Scientist: The surface to cover on phospholipase D from Serratia plymuthica is mostly loops and helix ends. It is largely polar, with lysines, serines, threonines and asparagines, plus a few tyrosines and alanines that offer something flatter or greasier. The binder is a small helical protein of 87 residues. These are the sequences, each numbered from its first residue.
Target: MPAAQANTSVVTGFSPNGEALRLVIGTIASANTRVDVAAYTFTSKPVAEALVNALRRGVQVRVVADYKQNADRYSAITFLANQGVAVRLNDKYLAQHNKFLIVDSVTVQTGSFNYSSAASYKNAENVIVLLNAPGVASDYQSTFDQLWAEGQQVNKTY
Starting binder: GISPEKRKLVELMKRVFEEAKYPFDAERLIELAKEGASLEELLEALRKEWFEGDEREEFGRELKALAKKGASPEELAELFARFLKRP

Here is the predicted structure of the unmutated complex.
Amino acid sequence: MPAAQANTSVVTGFSPNGEALRLVIGTIASANTRVDVAAYTFTSKPVAEALVNALRRGVQVRVVADYKQNADRYSAITFLANQGVAVRLNDKYLAQHNKFLIVDSVTVQTGSFNYSSAASYKNAENVIVLLNAPGVASDYQSTFDQLWAEGQQVNKTY
Amino acid sequence: GISPEKRKLVELMKRVFEEAKYPFDAERLIELAKEGASLEELLEALRKEWFEGDEREEFGRELKALAKKGASPEELAELFARFLKRP
């Protein structure tokens, strides 16, 4: 019954016990239509694989990441591009320091968590996921769209 | 085909991560080695993935010093293990 409105809910997860990583991966796995990711450091193979799996399900996947942190050819960004994920690097700022993703225009994951093994297992980190929060998702989407528009496409290397 | 030194580093890193009880993507390191990554570049990839802030910078300085001296795979793995095992 979509009477007046659906409820917003909030889930939290923390590092270093792997809880934050599992929450991030689970949020990506729930995607039906779209995942947009803004990242500072992106080196996590498990997160990258979750995005590729979403792409294989027919989900539209975009990643914009900080240029300086991710420009080397051995990064997870290169892996994503080679798998067909739309990827851009943004060099307009001292650091593109956001760490969030938006799922299906209604869900936002944010927090301190870089998409890395350090953030998963070594650092104290927080992750919050706001489910069914279209107003919040719209604000984050506006920010993502600006970062994306400023970014340079990463092409396949093979 | 990867060089014996790179193969030795991968085997040592498997043990390092096993002892520290963290997951290790050995196949990614092997792929980088097959693409021509040097021993130092293999350690740089792990540095970027596993360390941040002051720890990342400290490790980077020590790695550069060891690589300049032609450090062995054993010395490189030992350096990484010291940083990985920090609380």
How does the starting binder sit there?

Colleague: Three areas matter. Binder Tyr22, Pro23 and Trp50 lie against target Tyr121 and its neighbors, while the backbones of binder Leu84 and Arg86 hydrogen-bond to target Lys122. In the middle, binder Glu49 and Glu52 hydrogen-bond to target residues between Asn114 and Asn123. At the other side, binder Leu32 meets target Tyr74, Lys48 pairs with Asp72, and Asp25 pairs with Lys45. Keep in mind that these structures and all the outcomes are computed, not measured: they are a model's likely but untested predictions.

Scientist: The first round makes three substitutions: leucine in place of Arg28 on helix 2, phenylalanine in place of Ala37 in a loop, and isoleucine in place of Phe51 in the loop after helix 3. What happens?

Colleague: Computed binding goes down, so the starting design remains the running best. Arg28 only grazes target Tyr74 and Ser75, and Leu28 loses even that. Phe37 does gain contact with target Arg73 and Tyr74, but Ile51 loses Phe51's light touch on Ala118. Elsewhere, Glu52 loses its hydrogen bond to target Asn114 and Arg56 loses its bond to Gln69. Those lost polar contacts may outweigh the new greasy one, though the round can't say which substitution is responsible.

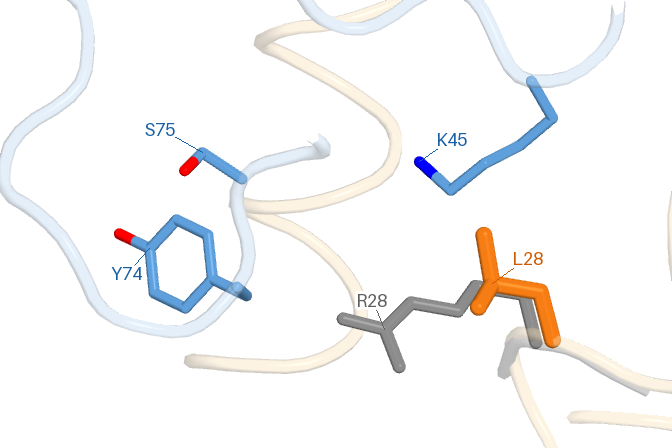
Leucine in place of Arg28, with the old side chain in gray, the new one in orange, and target Lys45, Tyr74 and Ser75 in blue. Only one of the repeated predictions is pictured each time, with dashes for its possible hydrogen bonds; only those that persist from model to model count as bonds in the text.

Scientist: Next is a single substitution near the end of the chain: lysine in place of Arg86, beside target Lys122.

Colleague: Computed binding stays about level, and the running best is unchanged. Arg86 holds Lys122 through its backbone, and Lys86 makes the same backbone hydrogen bond. The swap also keeps the positive charge, so it is probably neutral because the side chain isn't doing the holding.

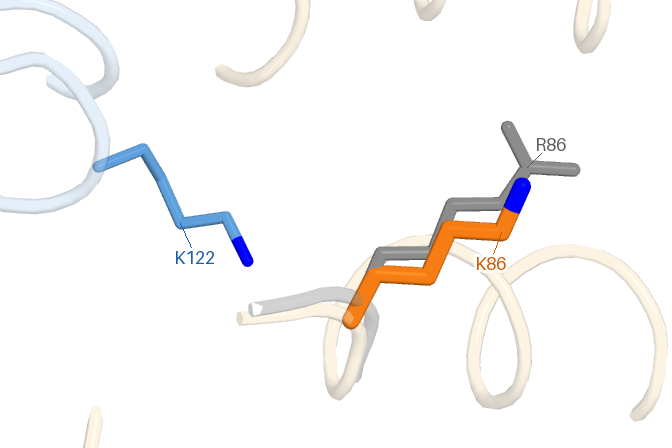
Lysine in place of Arg86, shown with target Lys122.

Scientist: Still at target Lys122, what about aspartate in place of Leu84, on helix 5? It puts a negative charge next to a positive one.

Colleague: Computed binding goes down, and the running best stays. The expected salt bridge between Asp84 and target Lys122 does form. However, the backbone hydrogen bonds from positions 84 and 86 to Lys122 both disappear, and only one new one, from Trp50's backbone, appears. My inference is that the charge pair doesn't repay the lost backbone bonds.

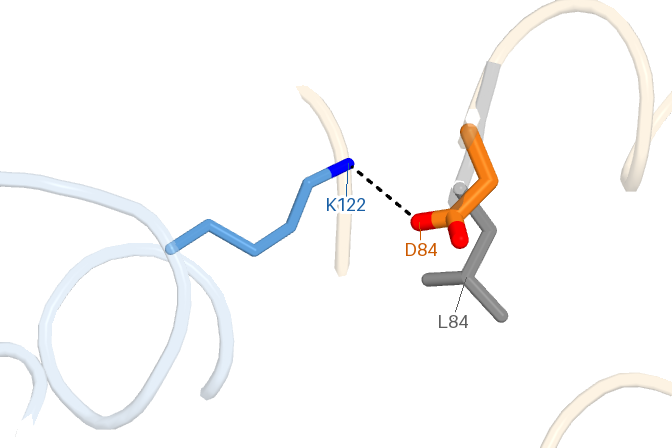
Aspartate in place of Leu84, shown with target Lys122.

Scientist: This round returns to the Tyr74 side of the target, with tyrosine in place of Arg28 and histidine in place of Ala37. It also puts methionine in place of Lys85, on helix 5.

Colleague: Computed binding goes down again, so nothing is carried forward. The contacts don't explain it. Tyr28's side chain hydrogen-bonds to the backbone of target Tyr74, where Arg28 had only a light touch. His37 hydrogen-bonds to target Arg73 and rests against Arg73 and Tyr74, where Ala37 had no steady contact. Met85 grazes Lys122 just as Lys85 does. The list looks richer, yet the prediction is poorer.

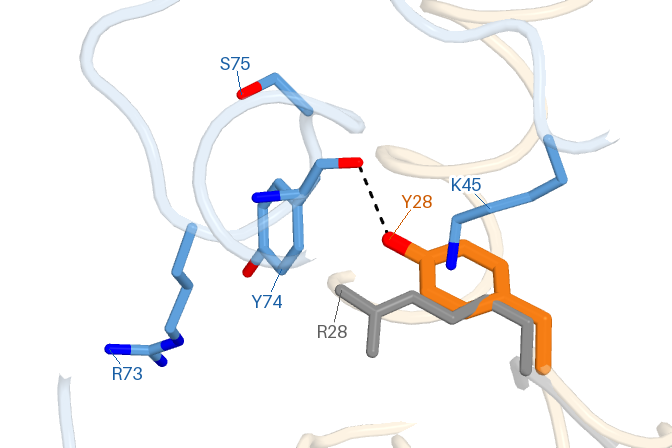
Tyrosine in place of Arg28, shown with target Lys45, Arg73, Tyr74 and Ser75.

Scientist: Now three positions with heavier contacts: threonine in place of Lys48 and glutamine in place of Trp50, both on helix 3, and tryptophan in place of Leu84.

Colleague: Computed binding goes down sharply, and the model can no longer place the binder with confidence. The running best stays. It has Lys48 in a salt bridge with target Asp72 and hydrogen-bonded to the backbone of Gln69, and Trp50 against Ser117, Tyr121 and Lys122. Threonine has no charge to offer Asp72, and glutamine lacks the broad aromatic face of tryptophan. Either loss could matter, but the three changes can't be separated.

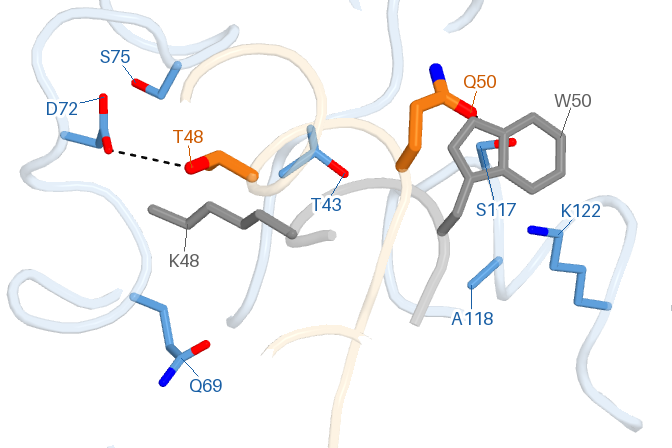
Threonine in place of Lys48 and glutamine in place of Trp50, shown with target residues including Thr43, Gln69, Asp72, Ser117 and Lys122.

Scientist: A single substitution at position 51 comes next: asparagine in place of Phe51, near target Ala118.

Colleague: Computed binding goes down, and phenylalanine stays in the running best. Asn51 grazes Ala118 much as Phe51 does. Around it, Ala37 picks up contact with target Tyr74, while Lys48 loses its contact with Thr43. A polar side chain is probably a poorer neighbor for a small, greasy alanine, though the contact changes are modest.

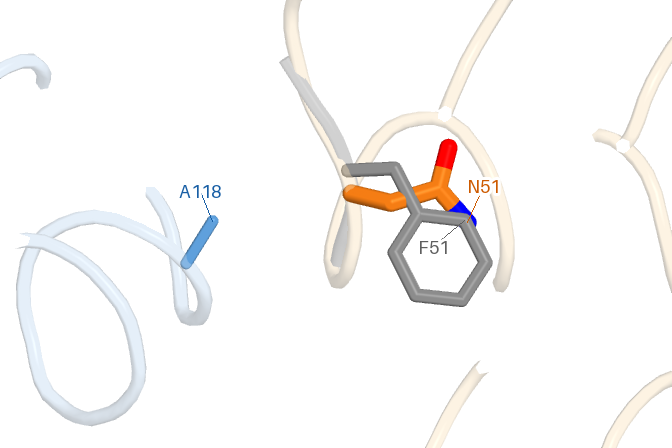
Asparagine in place of Phe51, shown with target Ala118.

Scientist: Three together again: phenylalanine in place of Tyr22, serine in place of Ala37, and threonine in place of Glu49, which faces target Thr43 and Ser117.

Colleague: Computed binding falls a long way, with no reliable placement of the binder, so the running best holds. Glu49 is the busiest of the three: it touches Thr43 and Ser117, its side chain hydrogen-bonds to Ser117, and its backbone bonds to the backbones of Ser117 and Ala118. Threonine is shorter and uncharged, which may weaken that hold, but this round alone doesn't isolate it.

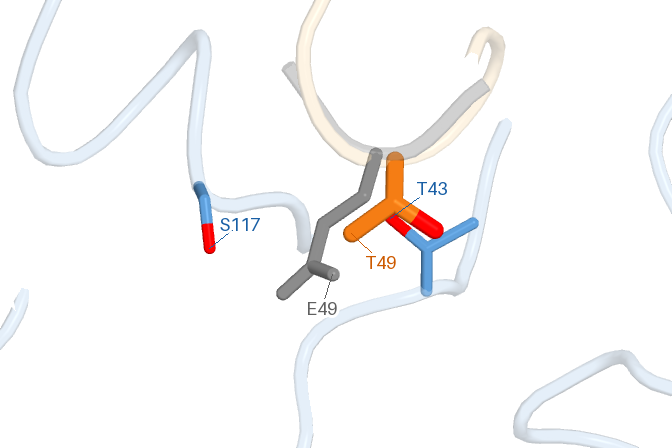
Threonine in place of Glu49, laid onto the earlier design's pose, with target Thr43 and Ser117.

Scientist: Glu52 sits uncomfortably close to target Glu125, a like charge. What does leucine in place of Glu52 do?

Colleague: Computed binding goes down sharply, and the predicted placement is lost. The running best keeps Glu52, which hydrogen-bonds to target Asn114, Ser116 and Asn123 and also lies against Ala118. Leucine's side chain can't form hydrogen bonds, so those polar partners probably go unsatisfied. As this is a lone substitution, the drop belongs to position 52.

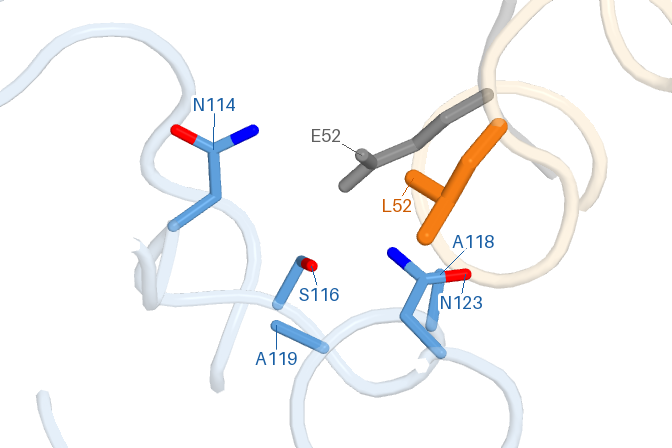
Leucine in place of Glu52, laid onto the earlier design's pose, with target Asn114, Ser116, Ala118, Ala119 and Asn123.

Scientist: Then arginine in place of Glu52, which reverses the charge, along with phenylalanine in place of Leu32 and alanine in place of Glu41. Those last two both sit near target Tyr74.

Colleague: Computed binding drops steeply here too, again without a dependable placement, and the running best is unchanged. Arginine would remove the like-charge clash with Glu125, but it is larger than glutamate and may not fit the same hydrogen-bonding spot. Phe32 and Ala41 come along with it, so neither can be judged from this round.

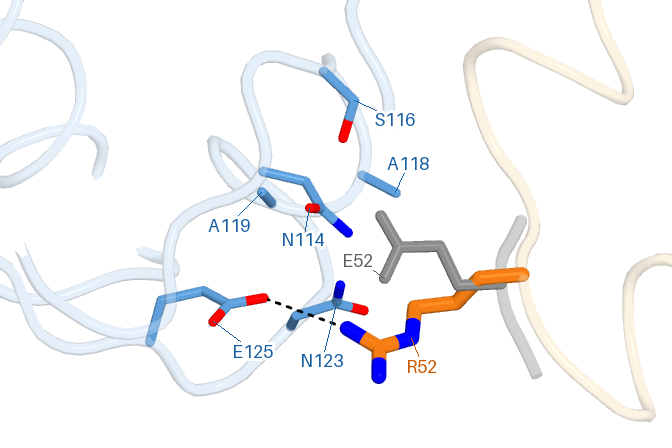
Arginine in place of Glu52, shown with target residues including Asn114, Ser116, Asn123 and Glu125.

Scientist: Position 32 on its own, then: tryptophan in place of Leu32, on helix 2 against target Tyr74.

Colleague: Computed binding goes up, and this design becomes the running best. Leu32 touches Tyr74 alone; Trp32 covers Tyr74 and Ser75. Nearby, Arg28's side chain now hydrogen-bonds to the backbone of target Thr43 and rests on Lys45, and Glu35's backbone bonds to Tyr74. Lys48 loses contact with Thr43. A larger, aromatic side chain plausibly suits the exposed tyrosine better.

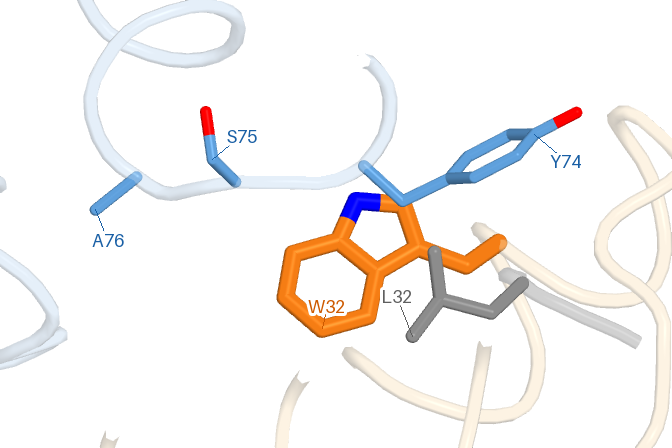
Tryptophan in place of Leu32, shown with target Tyr74, Ser75 and Ala76.

Scientist: With Trp32 in place, the next round puts lysine in place of Arg28, aspartate in place of Glu49, and leucine in place of Phe51.

Colleague: Computed binding goes up again, and all three substitutions carry forward in the new running best. Asp49 keeps Glu49's contacts and adds side-chain hydrogen bonds to target Thr43 and to the backbone of Ser117. Leu51 still brushes Ala118. There are losses as well: Lys28 has no steady contact, and Lys48 no longer bonds to Gln69's backbone. The shorter acid at 49 may account for the gain, but the three are not tested apart.

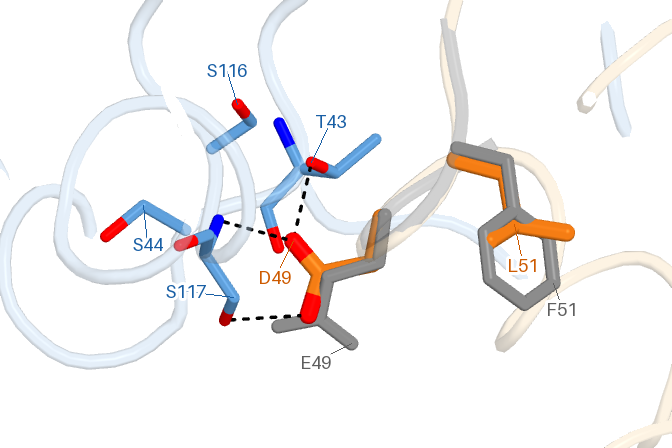
Aspartate in place of Glu49 and leucine in place of Phe51, shown with target Thr43, Ser44, Ser116 and Ser117.

Scientist: Position 51 once more, alone: lysine in place of Leu51.

Colleague: Computed binding goes down sharply, and the model loses its confident placement, so Leu51 stays in the running best. Leucine makes only a light contact with target Ala118, yet the position is clearly sensitive. A charged side chain probably sits badly beside that alanine.

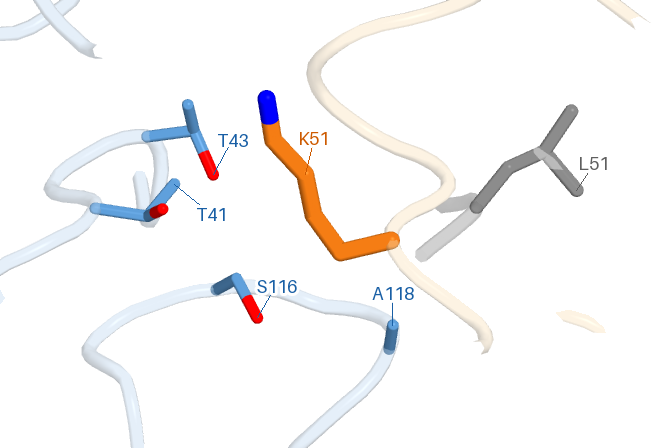
Lysine in place of Leu51, laid onto the earlier design's pose, with target Thr41, Thr43, Ser116 and Ala118.

Scientist: What about tryptophan in place of Lys48, glutamine in place of Glu52, and leucine in place of Phe83 on helix 5?

Colleague: Computed binding falls a long way, and the running best stands. Trp48 gives up the salt bridge with target Asp72 and only skims Thr41, Thr43, Gln69 and Asp72. Gln52 keeps its contact with Ala118 and its hydrogen bond to Asn123, without the like charge near Glu125. Leu83 grazes Lys122 as Phe83 does. The lost charge pair at 48 is the plainest suspect, but it isn't isolated.

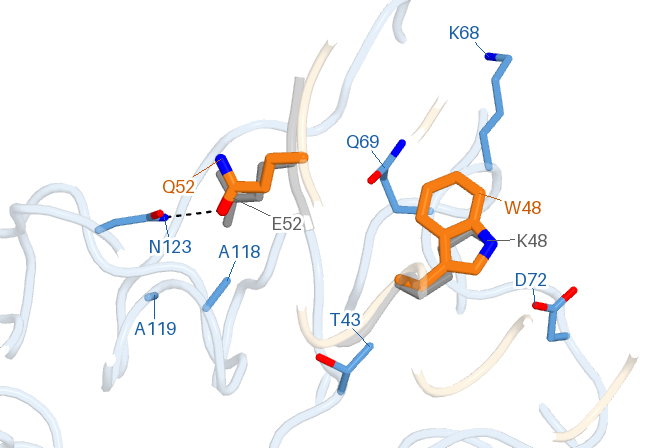
Tryptophan in place of Lys48 and glutamine in place of Glu52, shown with target residues including Thr43, Gln69, Asp72, Ala118 and Asn123.

Scientist: Phenylalanine in place of Tyr22 now gets a round to itself, against target Tyr121 and Lys122.

Colleague: Computed binding barely moves, and Tyr22 stays in the running best. Phe22 keeps the same contacts with Tyr121 and Lys122. The aromatic ring seems to be what counts, since the hydroxyl that phenylalanine lacks makes no listed contact. It also suggests that Phe22 isn't the main cause of the earlier collapse alongside Ser37 and Thr49.

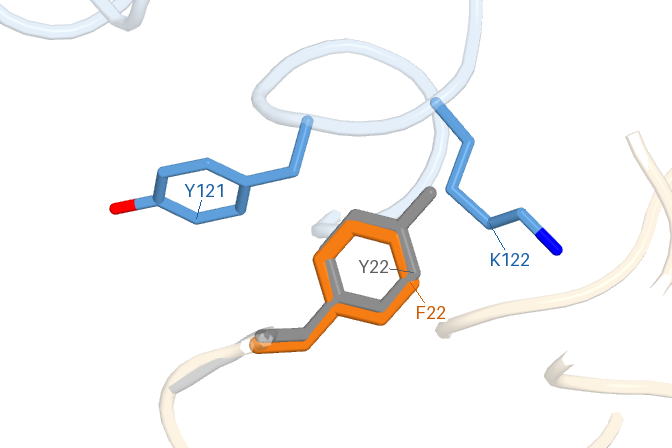
Phenylalanine in place of Tyr22, shown with target Tyr121 and Lys122.

Scientist: And phenylalanine in place of Pro23, valine in place of Trp32, and glutamate in place of Trp50?

Colleague: Computed binding goes down sharply, with no trustworthy placement, and the running best is kept. Pro23 touches target Tyr121, Trp32 covers Tyr74 and Ser75, and Trp50 spans Ser117, Tyr121 and Lys122. Replacing two tryptophans with a small side chain and a charged one probably strips away aromatic contact, though the shares can't be divided.

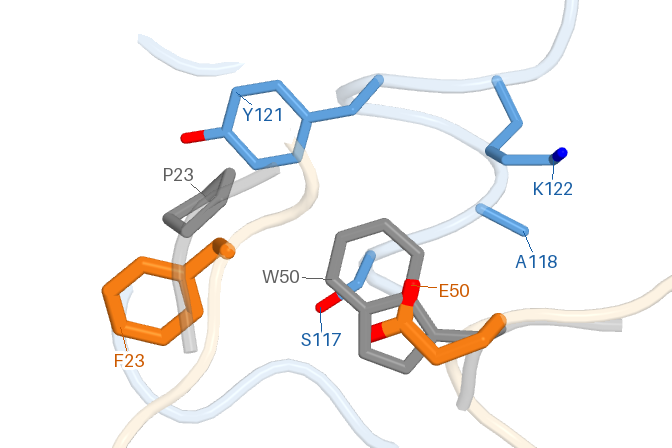
Phenylalanine in place of Pro23 and glutamate in place of Trp50, laid onto the earlier design's pose, with target Ser117, Ala118, Tyr121 and Lys122.

Scientist: Which design stands at the end, and how does it differ from the start?

Colleague: The best is the one with Lys28, Trp32, Asp49 and Leu51, and its computed binding is far above the starting design's.
Final binder: GISPEKRKLVELMKRVFEEAKYPFDAEKLIEWAKEGASLEELLEALRKDWLEGDEREEFGRELKALAKKGASPEELAELFARFLKRP

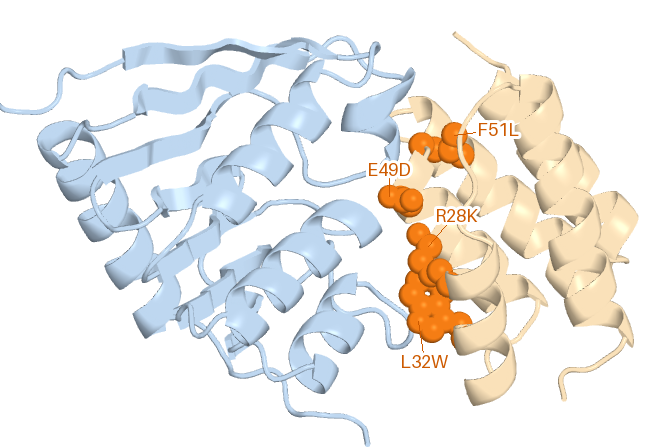
The whole final complex, with the target in pale blue, the binder in pale orange, and the side chains that differ from the start as orange spheres.

Scientist: So what does this target want from a binder?

Colleague: The predictions favor a large aromatic at binder position 32 over target Tyr74; tryptophan there is the clearest single gain. They favor an aromatic at 22, tyrosine or phenylalanine, and probably tryptophan at 50, both against Tyr121 and Lys122. At 49 they favor an acid that reaches Thr43 and Ser117, with aspartate looking better than glutamate, though it arrives in a group. Glutamate belongs at 52: leucine fails there alone, while arginine and glutamine fail only in company. Lysine at 48, paired with Asp72, is best kept, again on grouped evidence.

Position 51 wants a greasy side chain near Ala118. Asparagine hurts and lysine hurts badly, and leucine is the one in the best design. Near Lys122, protect the backbone hydrogen bonds from 84 and 86; an acid at 84 costs more than its salt bridge returns. Position 28 remains unsettled, and replacements for Ala37 appear only in losing groups. Above all, avoid judging a substitution by its new contacts alone, because several rounds gain contacts and still lose computed binding.